The target is peptide methionine sulfoxide reductase MsrB.

Target sequence: MSKKNLDHLSEEQRYVTQEKGTEAPFTGELLHNKESGTYQCVCCGADLFSSDTKFDSGTGWPSFYDVMSSTAVKVEVDHSHGMVRQEVLCGSCNAHLGHVFNDGPDPTGLRYCINSLSLEFEKD

Starting minibinder sequence: GRRARRMRRLLREIRRIARRLREPEIERLVDKIERRVERFIAAGGNVSMAERREMESGLNALASPEPEFAGPVAEIRELAR

Predicted complex (target, then binder):
């Protein structure tokens, strides 16, 4: 596998996206962002989530109830910590983004719980 | 110390939440987290990077599915910085 150019990333961003790290709750720059725009993969720039699907979940991480497109992300089973969770990866570059849960709002019932450190925001 | 006492109080809050939820998977994770945080406290924060990351990852795995854990988890992570 060829190494992706990640020179633009901070150490914390690399830890989250490349080593499946998780930012602490309530610390992410994008957590309270309410501006209209697109959330993109910090690693490769692919469009992942629209501001239209962002909601306040109370969990301390940016939360979205839907993805930008059917191929924007990939979902894989995560067995870490003796739990079963669904890991969310960038569909284009496999960067770790976070997890998805079934406790989200209508219309999807989904909560994509995403590290702010895995995202870059492009304002409309 | 003062920081250690606060961290232990937060662990008790986490245990109280876990008991109310009555989910064995969560209770087992809380057991592991308590041991890891206590080891961190006993070492005065002098643990390996791998140990620190394991503690942090477990704390976040607890908080991501259940909002009630987010506050105490965030505080423990701040105190452990």

All structures and effects on binding described here are computed, not measured.

What happens when binder proline 65 is changed to tyrosine?

Prediction: The mutation is tolerated, with computed binding about the same. Pro65 rests against target Phe101. Tyrosine keeps that contact, reaches target Met83 and Arg85, and hydrogen-bonds to the backbone of target Val84. These additions bring no clear gain, so the starting design remains the parent sequence.

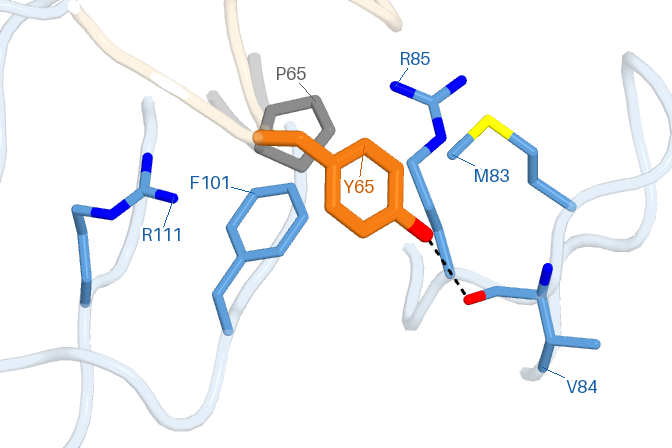
Proline 65 (gray) to tyrosine (orange), with target Met83, Val84, Arg85 and Phe101 in blue. Dashes in these pictures mark polar contacts in a single prediction; the text counts only contacts that most of the models share.

How does the binder fare with glutamate 25 to phenylalanine plus alanine 63 to leucine?

Prediction: Computed binding goes down, and neither mutation is kept. In the parent sequence, Glu25 meets target Met83 and the Val84 backbone, while Ala63 lies against target Trp61. The variant cannot be placed reliably, so crowding by either larger side chain is only a possibility.

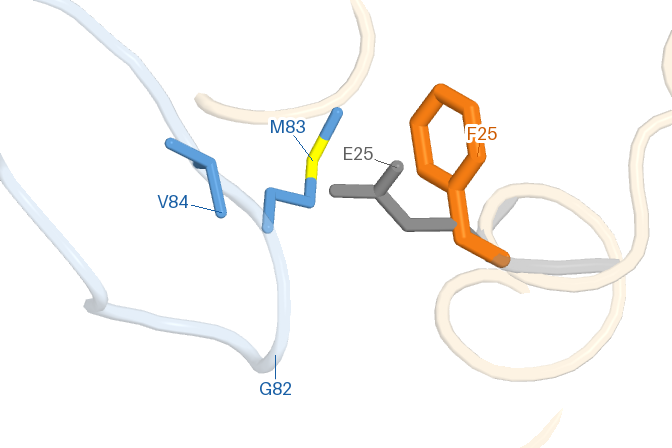
Glutamate 25 to phenylalanine, overlaid on the parent's pose near target Gly82, Met83 and Val84.

What about glycine 58 to methionine together with arginine 77 to lysine?

Prediction: The pair is expected to impair binding and is dropped. Gly58 only grazes target His81, whereas Arg77 contacts target Ala24 and hydrogen-bonds to the backbone of target Thr22. The variant's position on the target is uncertain, and neither mutation can be singled out.

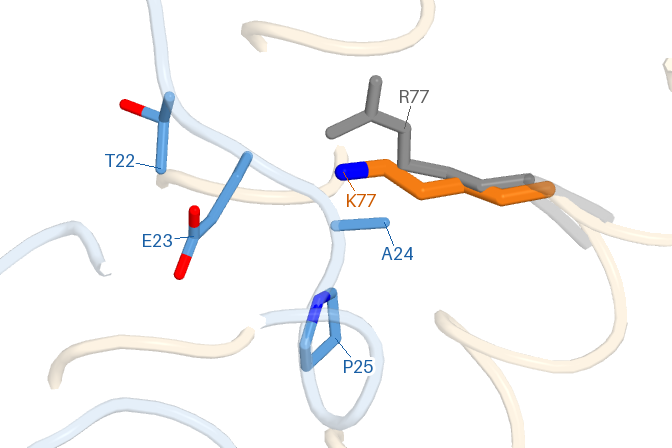
Arginine 77 to lysine, near target Thr22 and Ala24.

And if the only change is arginine 77 to leucine?

Prediction: Computed binding goes up. Leucine, on helix 4, stays against target Ala24, although the hydrogen bond to target Thr22 disappears, as does one from binder Asn60 to the backbone of target Glu23. A nonpolar side chain may suit this small hydrophobic patch better than a long, charged one. Leu77 joins the parent sequence.

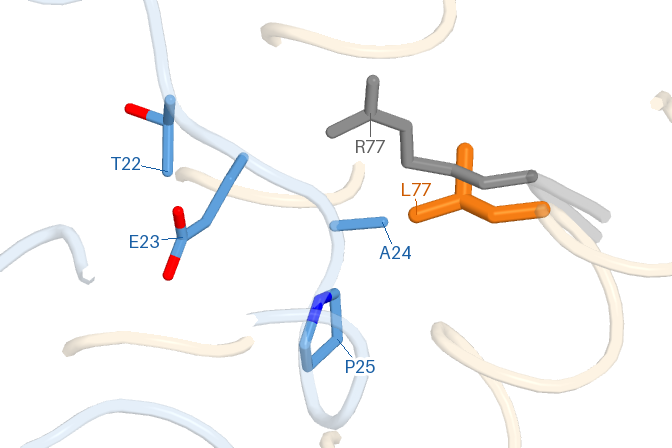
Arginine 77 to leucine, beside target Thr22, Ala24 and Pro25.

On helix 2, what does lysine 32 to arginine do?

Prediction: It leaves computed binding essentially unchanged. Lysine has no stable partner on the target, while arginine reaches the backbone of target His81. That hydrogen bond may do little more than replace one to water. The parent sequence keeps lysine.

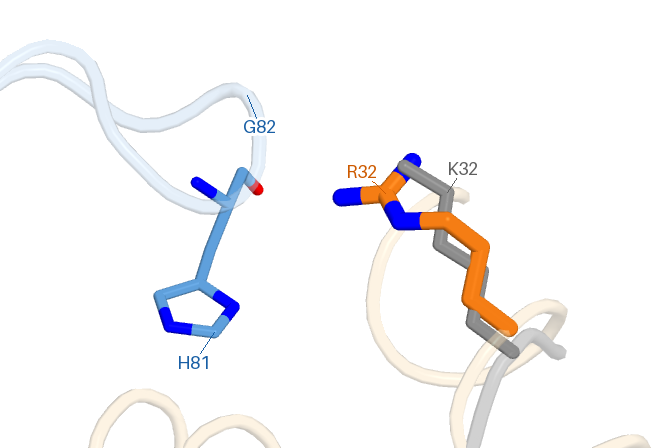
Lysine 32 to arginine, near target His81 and Gly82.

What comes of combining glycine 58 to glutamine with proline 65 to threonine?

Prediction: The combination is advantageous in the model, and both mutations are carried forward. Gln58, like glycine, scarcely meets target His81. Thr65 retains target Phe101 and adds Met83, while binder Leu29 loses contact with target His81. The new packing or a steadier helix 3 could be responsible, but this trial cannot separate the mutations.

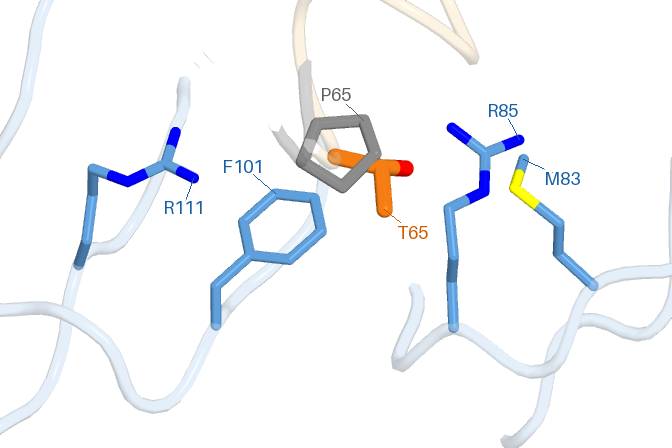
Proline 65 to threonine, with target Met83 and Phe101.

What follows from reversing a charge, with arginine 53 to glutamate?

Prediction: Computed binding falls sharply, so Arg53 stays. From helix 3, it lies against target Tyr15 and forms a salt bridge with target Glu19. Glutamate loses the bridge and most of the tyrosine contact, and its negative charge probably repels Glu19.

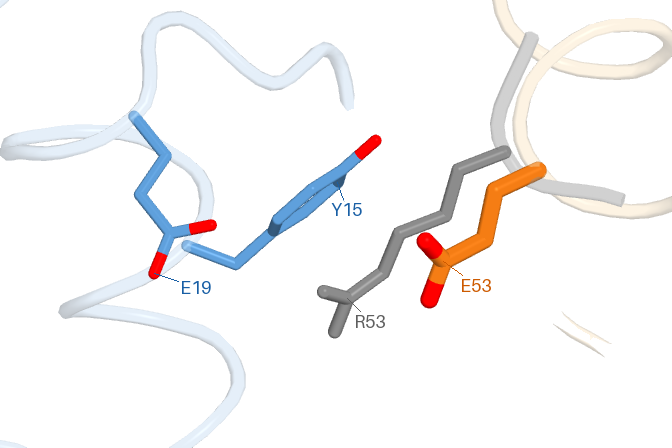
Arginine 53 to glutamate, near target Tyr15 and Glu19.

How does the interface respond to alanine 61 to valine?

Prediction: The mutation is predicted to be damaging and is set aside. Alanine sits against target His81, and valine touches target Arg85 as well. Its branched side chain may fit awkwardly there, or may suit helix 3 less well than alanine does.

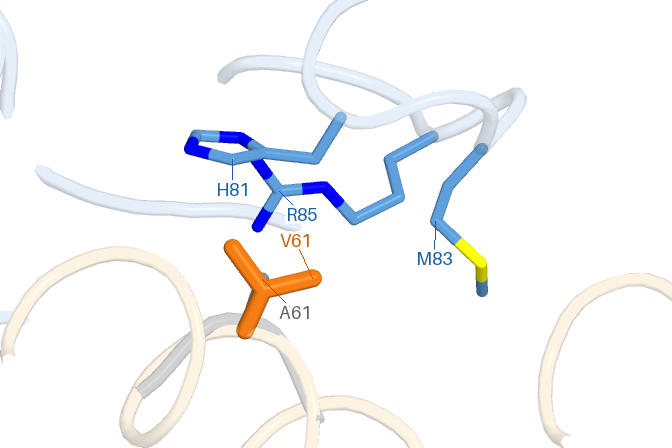
Alanine 61 to valine, with target His81 and Arg85.

On helix 4, what is the effect of valine 73 to phenylalanine?

Prediction: Modelled binding weakens, and valine is retained. Val73 brushes target Pro25, but the aromatic ring finds no lasting contact. Elsewhere, binder Ser57 loses its hydrogen bond to target His81 and binder Leu29 gains target Gly82, suggesting that the binder shifts to accommodate the ring.

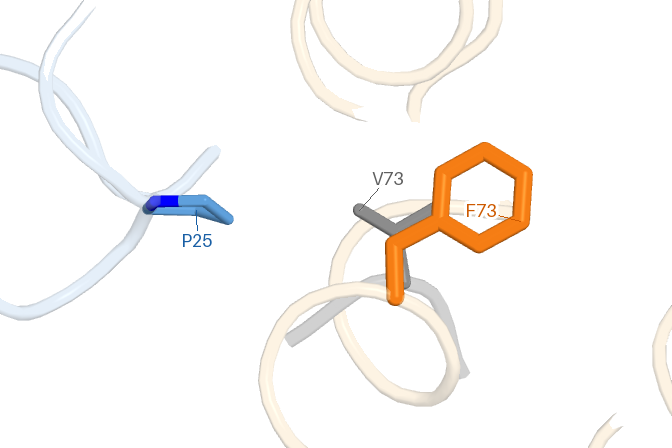
Valine 73 to phenylalanine, near target Pro25.

Where does lysine 32 to threonine leave the design?

Prediction: Computed binding goes down, so the parent sequence stands. In this parent, Lys32 just reaches target His81, whereas threonine makes no consistent contact. So faint a contact explains little, though lysine and arginine both favor a helix more than threonine does.

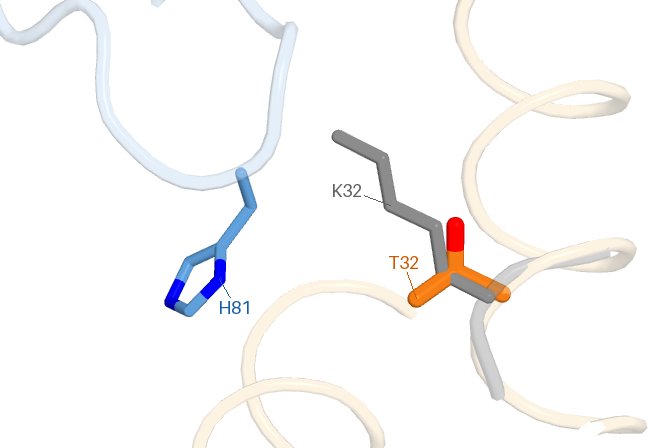
Lysine 32 to threonine, near target His81.

What should we expect from glutamate 25 to valine?

Prediction: This mutation is predicted to improve binding, and Val25 enters the parent sequence. Both side chains reach from helix 2 to target Met83. The partner is unchanged, but a compact, nonpolar residue plausibly suits methionine better than a charged one.

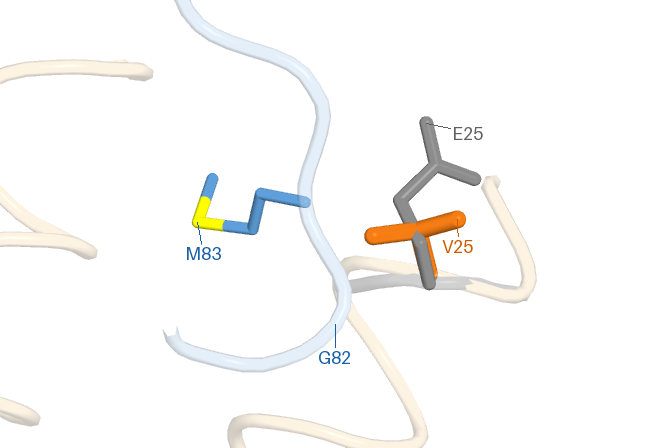
Glutamate 25 to valine, beside target Gly82 and Met83.

How does threonine 65 to phenylalanine turn out?

Prediction: It is severely damaging to computed binding, and Thr65 remains. Phenylalanine keeps target Met83 and Phe101 and adds Arg85. Binder Ser64 gains a hydrogen bond to that arginine, and binder Val73 replaces Leu77 against target Pro25. Tyrosine is tolerated here in an earlier parent, so neither bulk alone nor these contacts explain the loss.

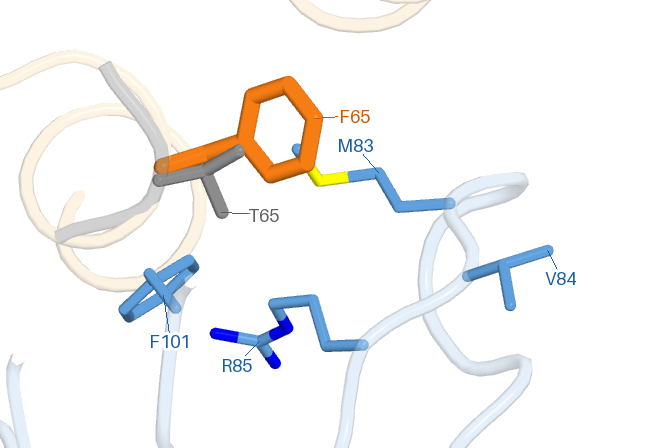
Threonine 65 to phenylalanine, with target Met83, Arg85 and Phe101.

What if asparagine 60 to isoleucine accompanies alanine 61 to glutamate?

Prediction: Computed binding drops steeply, and both mutations are discarded. Asn60 lies against target Thr22 and Trp61 and hydrogen-bonds to the Thr22 backbone, while Ala61 meets target His81. Isoleucine's side chain cannot make that bond, and glutamate brings size and charge. Either could matter, but no dependable model of the complex emerges.

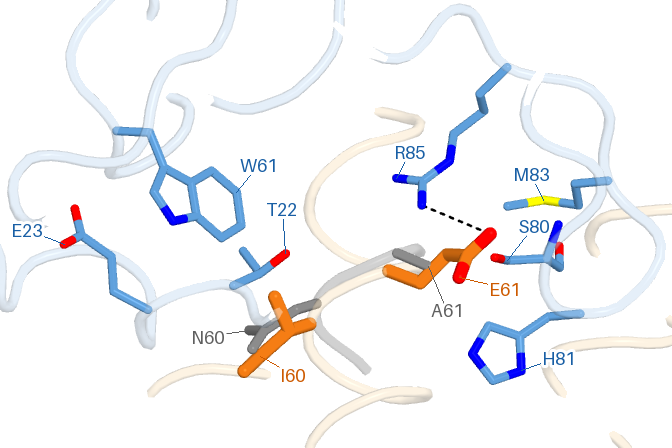
Asparagine 60 to isoleucine and alanine 61 to glutamate, with target Thr22, Trp61 and His81.

In the present parent sequence, what does lysine 32 to arginine do?

Prediction: It is again tolerated, with no clear change in computed binding. Arginine once more hydrogen-bonds to the backbone of target His81, where lysine has no firm contact. The mutation is not adopted.

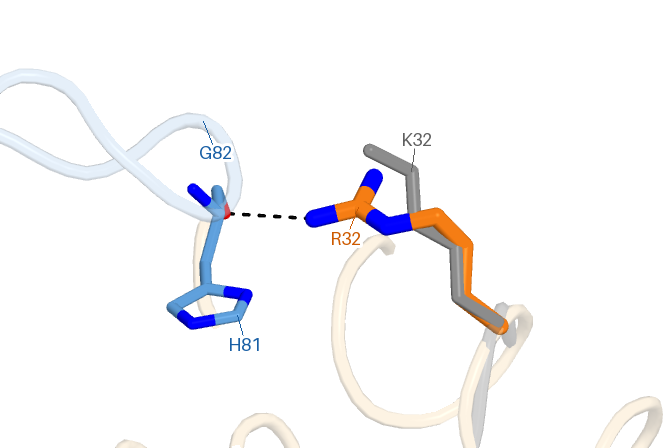
Lysine 32 to arginine, beside target His81 and Gly82.

What happens on helix 4 with proline 67 to tryptophan?

Prediction: The mutation is expected to impair binding greatly, so proline stays. Pro67 rests on target Thr59, whereas tryptophan only skims target Gly58 and Thr59. Binder Ser64, Thr65 and Ala74 lose their respective contacts with target Trp61, Phe101 and Phe26, although Ser64 gains target Arg85 and binder Val73 gains target Pro25. The large ring seems to unsettle packing well beyond its own site.

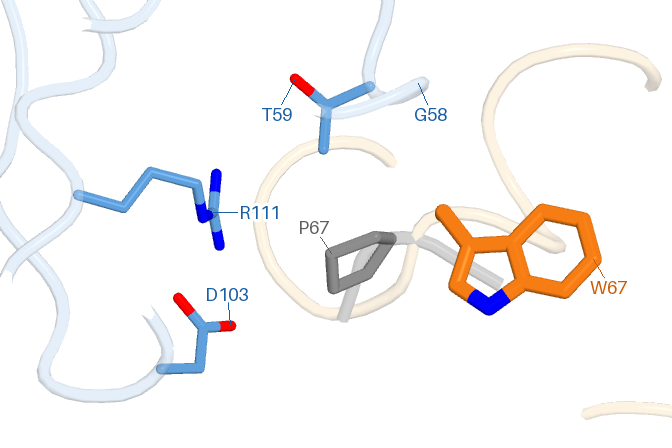
Proline 67 to tryptophan, near target Gly58 and Thr59.

How does asparagine 60 to tyrosine fare on its own?

Prediction: Computed binding goes down, and Asn60 is kept. Tyrosine spreads across target Thr22 through Pro25 and Trp61, but gives up the hydrogen bond to the Thr22 backbone. Binder Ser64 also loses target Phe101. Broader contact apparently does not replace a compact, polar fit.

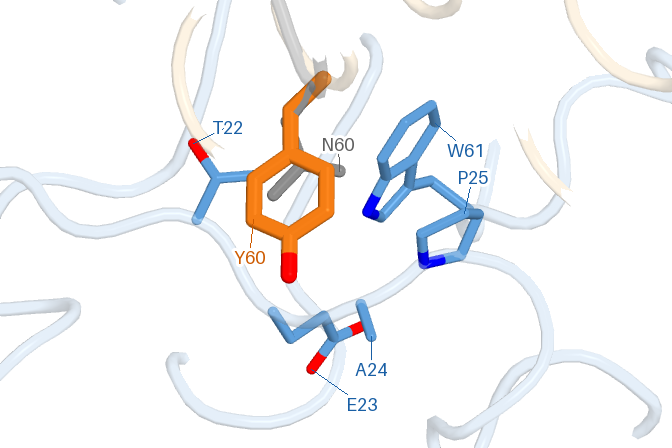
Asparagine 60 to tyrosine, with target Thr22 through Pro25 and Trp61.

What results from arginine 53 to valine?

Prediction: The model shows a large loss of binding, and the parent sequence is unchanged. Arginine leans on target Tyr15, which valine hardly reaches. Binder Thr65 loses target Phe101, binder Ser64 gains target Arg85, and target Pro25 trades binder Leu77 for Val73. Since valine and glutamate both give up most of the tyrosine contact, arginine's reach probably matters.

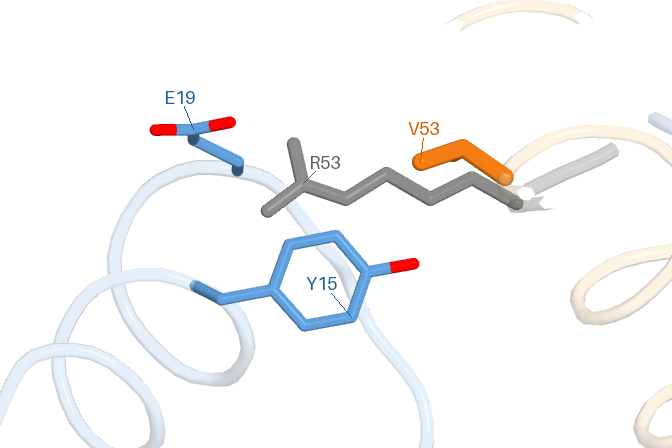
Arginine 53 to valine, near target Tyr15 and Glu19.

On helix 3, what does serine 64 to glutamine bring?

Prediction: Computed binding goes up, and Gln64 is kept. Like serine, it contacts target Trp61 and Phe101 and hydrogen-bonds through its backbone to target Arg111. It also reaches target Cys113 and makes a hydrogen bond to target Arg85, which serine forms only in some variants. The longer polar side chain likely fills this site more completely.

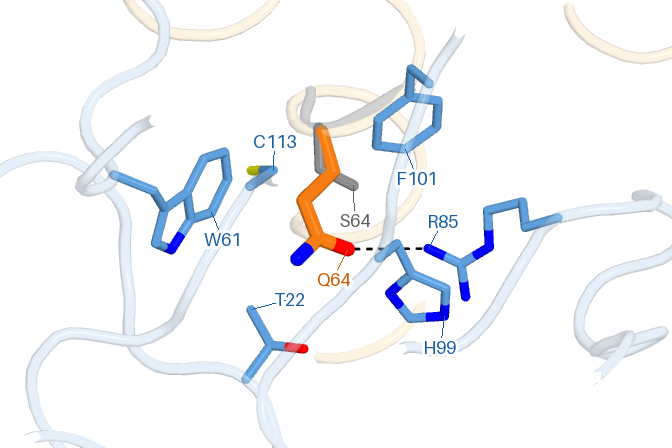
Serine 64 to glutamine, among target Trp61, Arg85, Phe101 and Cys113.

The best design of the series carries Val25, Gln58, Gln64, Thr65 and Leu77, and is predicted to bind far better than the start.

Final sequence: GRRARRMRRLLREIRRIARRLREPVIERLVDKIERRVERFIAAGGNVSMAERREMESQLNALAQTEPEFAGPVAEILELAR

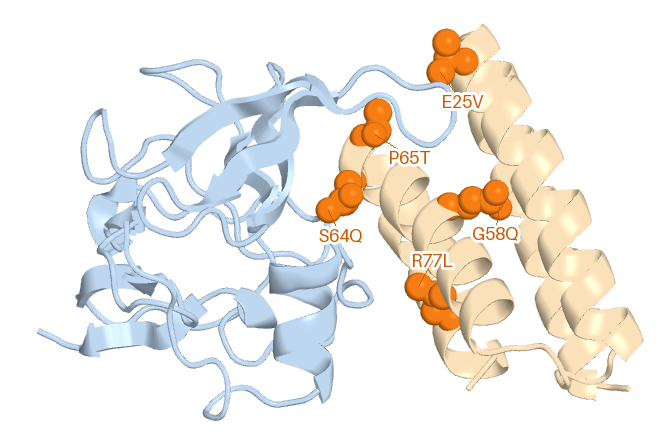
The final complex, with the target pale blue, the binder pale orange and side chains that differ from the start as orange spheres.

What, then, does MsrB want from a binder? The predictions favor an interface centered on helix 3, with a long, positive Arg53 against target Tyr15 and Glu19, a compact Asn60 bonded to the backbone of target Thr22, and a longer, polar Gln64 among target Trp61, Arg85, Phe101 and Cys113. Small Ser57 and Ala61 meet target His81. Thr65, favored over proline in a trial shared with Gln58, lies against target Met83 and Phe101.

On the flanking helices, the predictions favor modest nonpolar side chains: Val25 at target Met83, Pro67 at target Thr59 and Leu77 at target Ala24. They argue against shorter or acidic residues at binder position 53, branching at 32 or 61, aromatic rings at 60, 67 or 73, and phenylalanine at 65. Added contacts alone are no assurance of better predicted binding.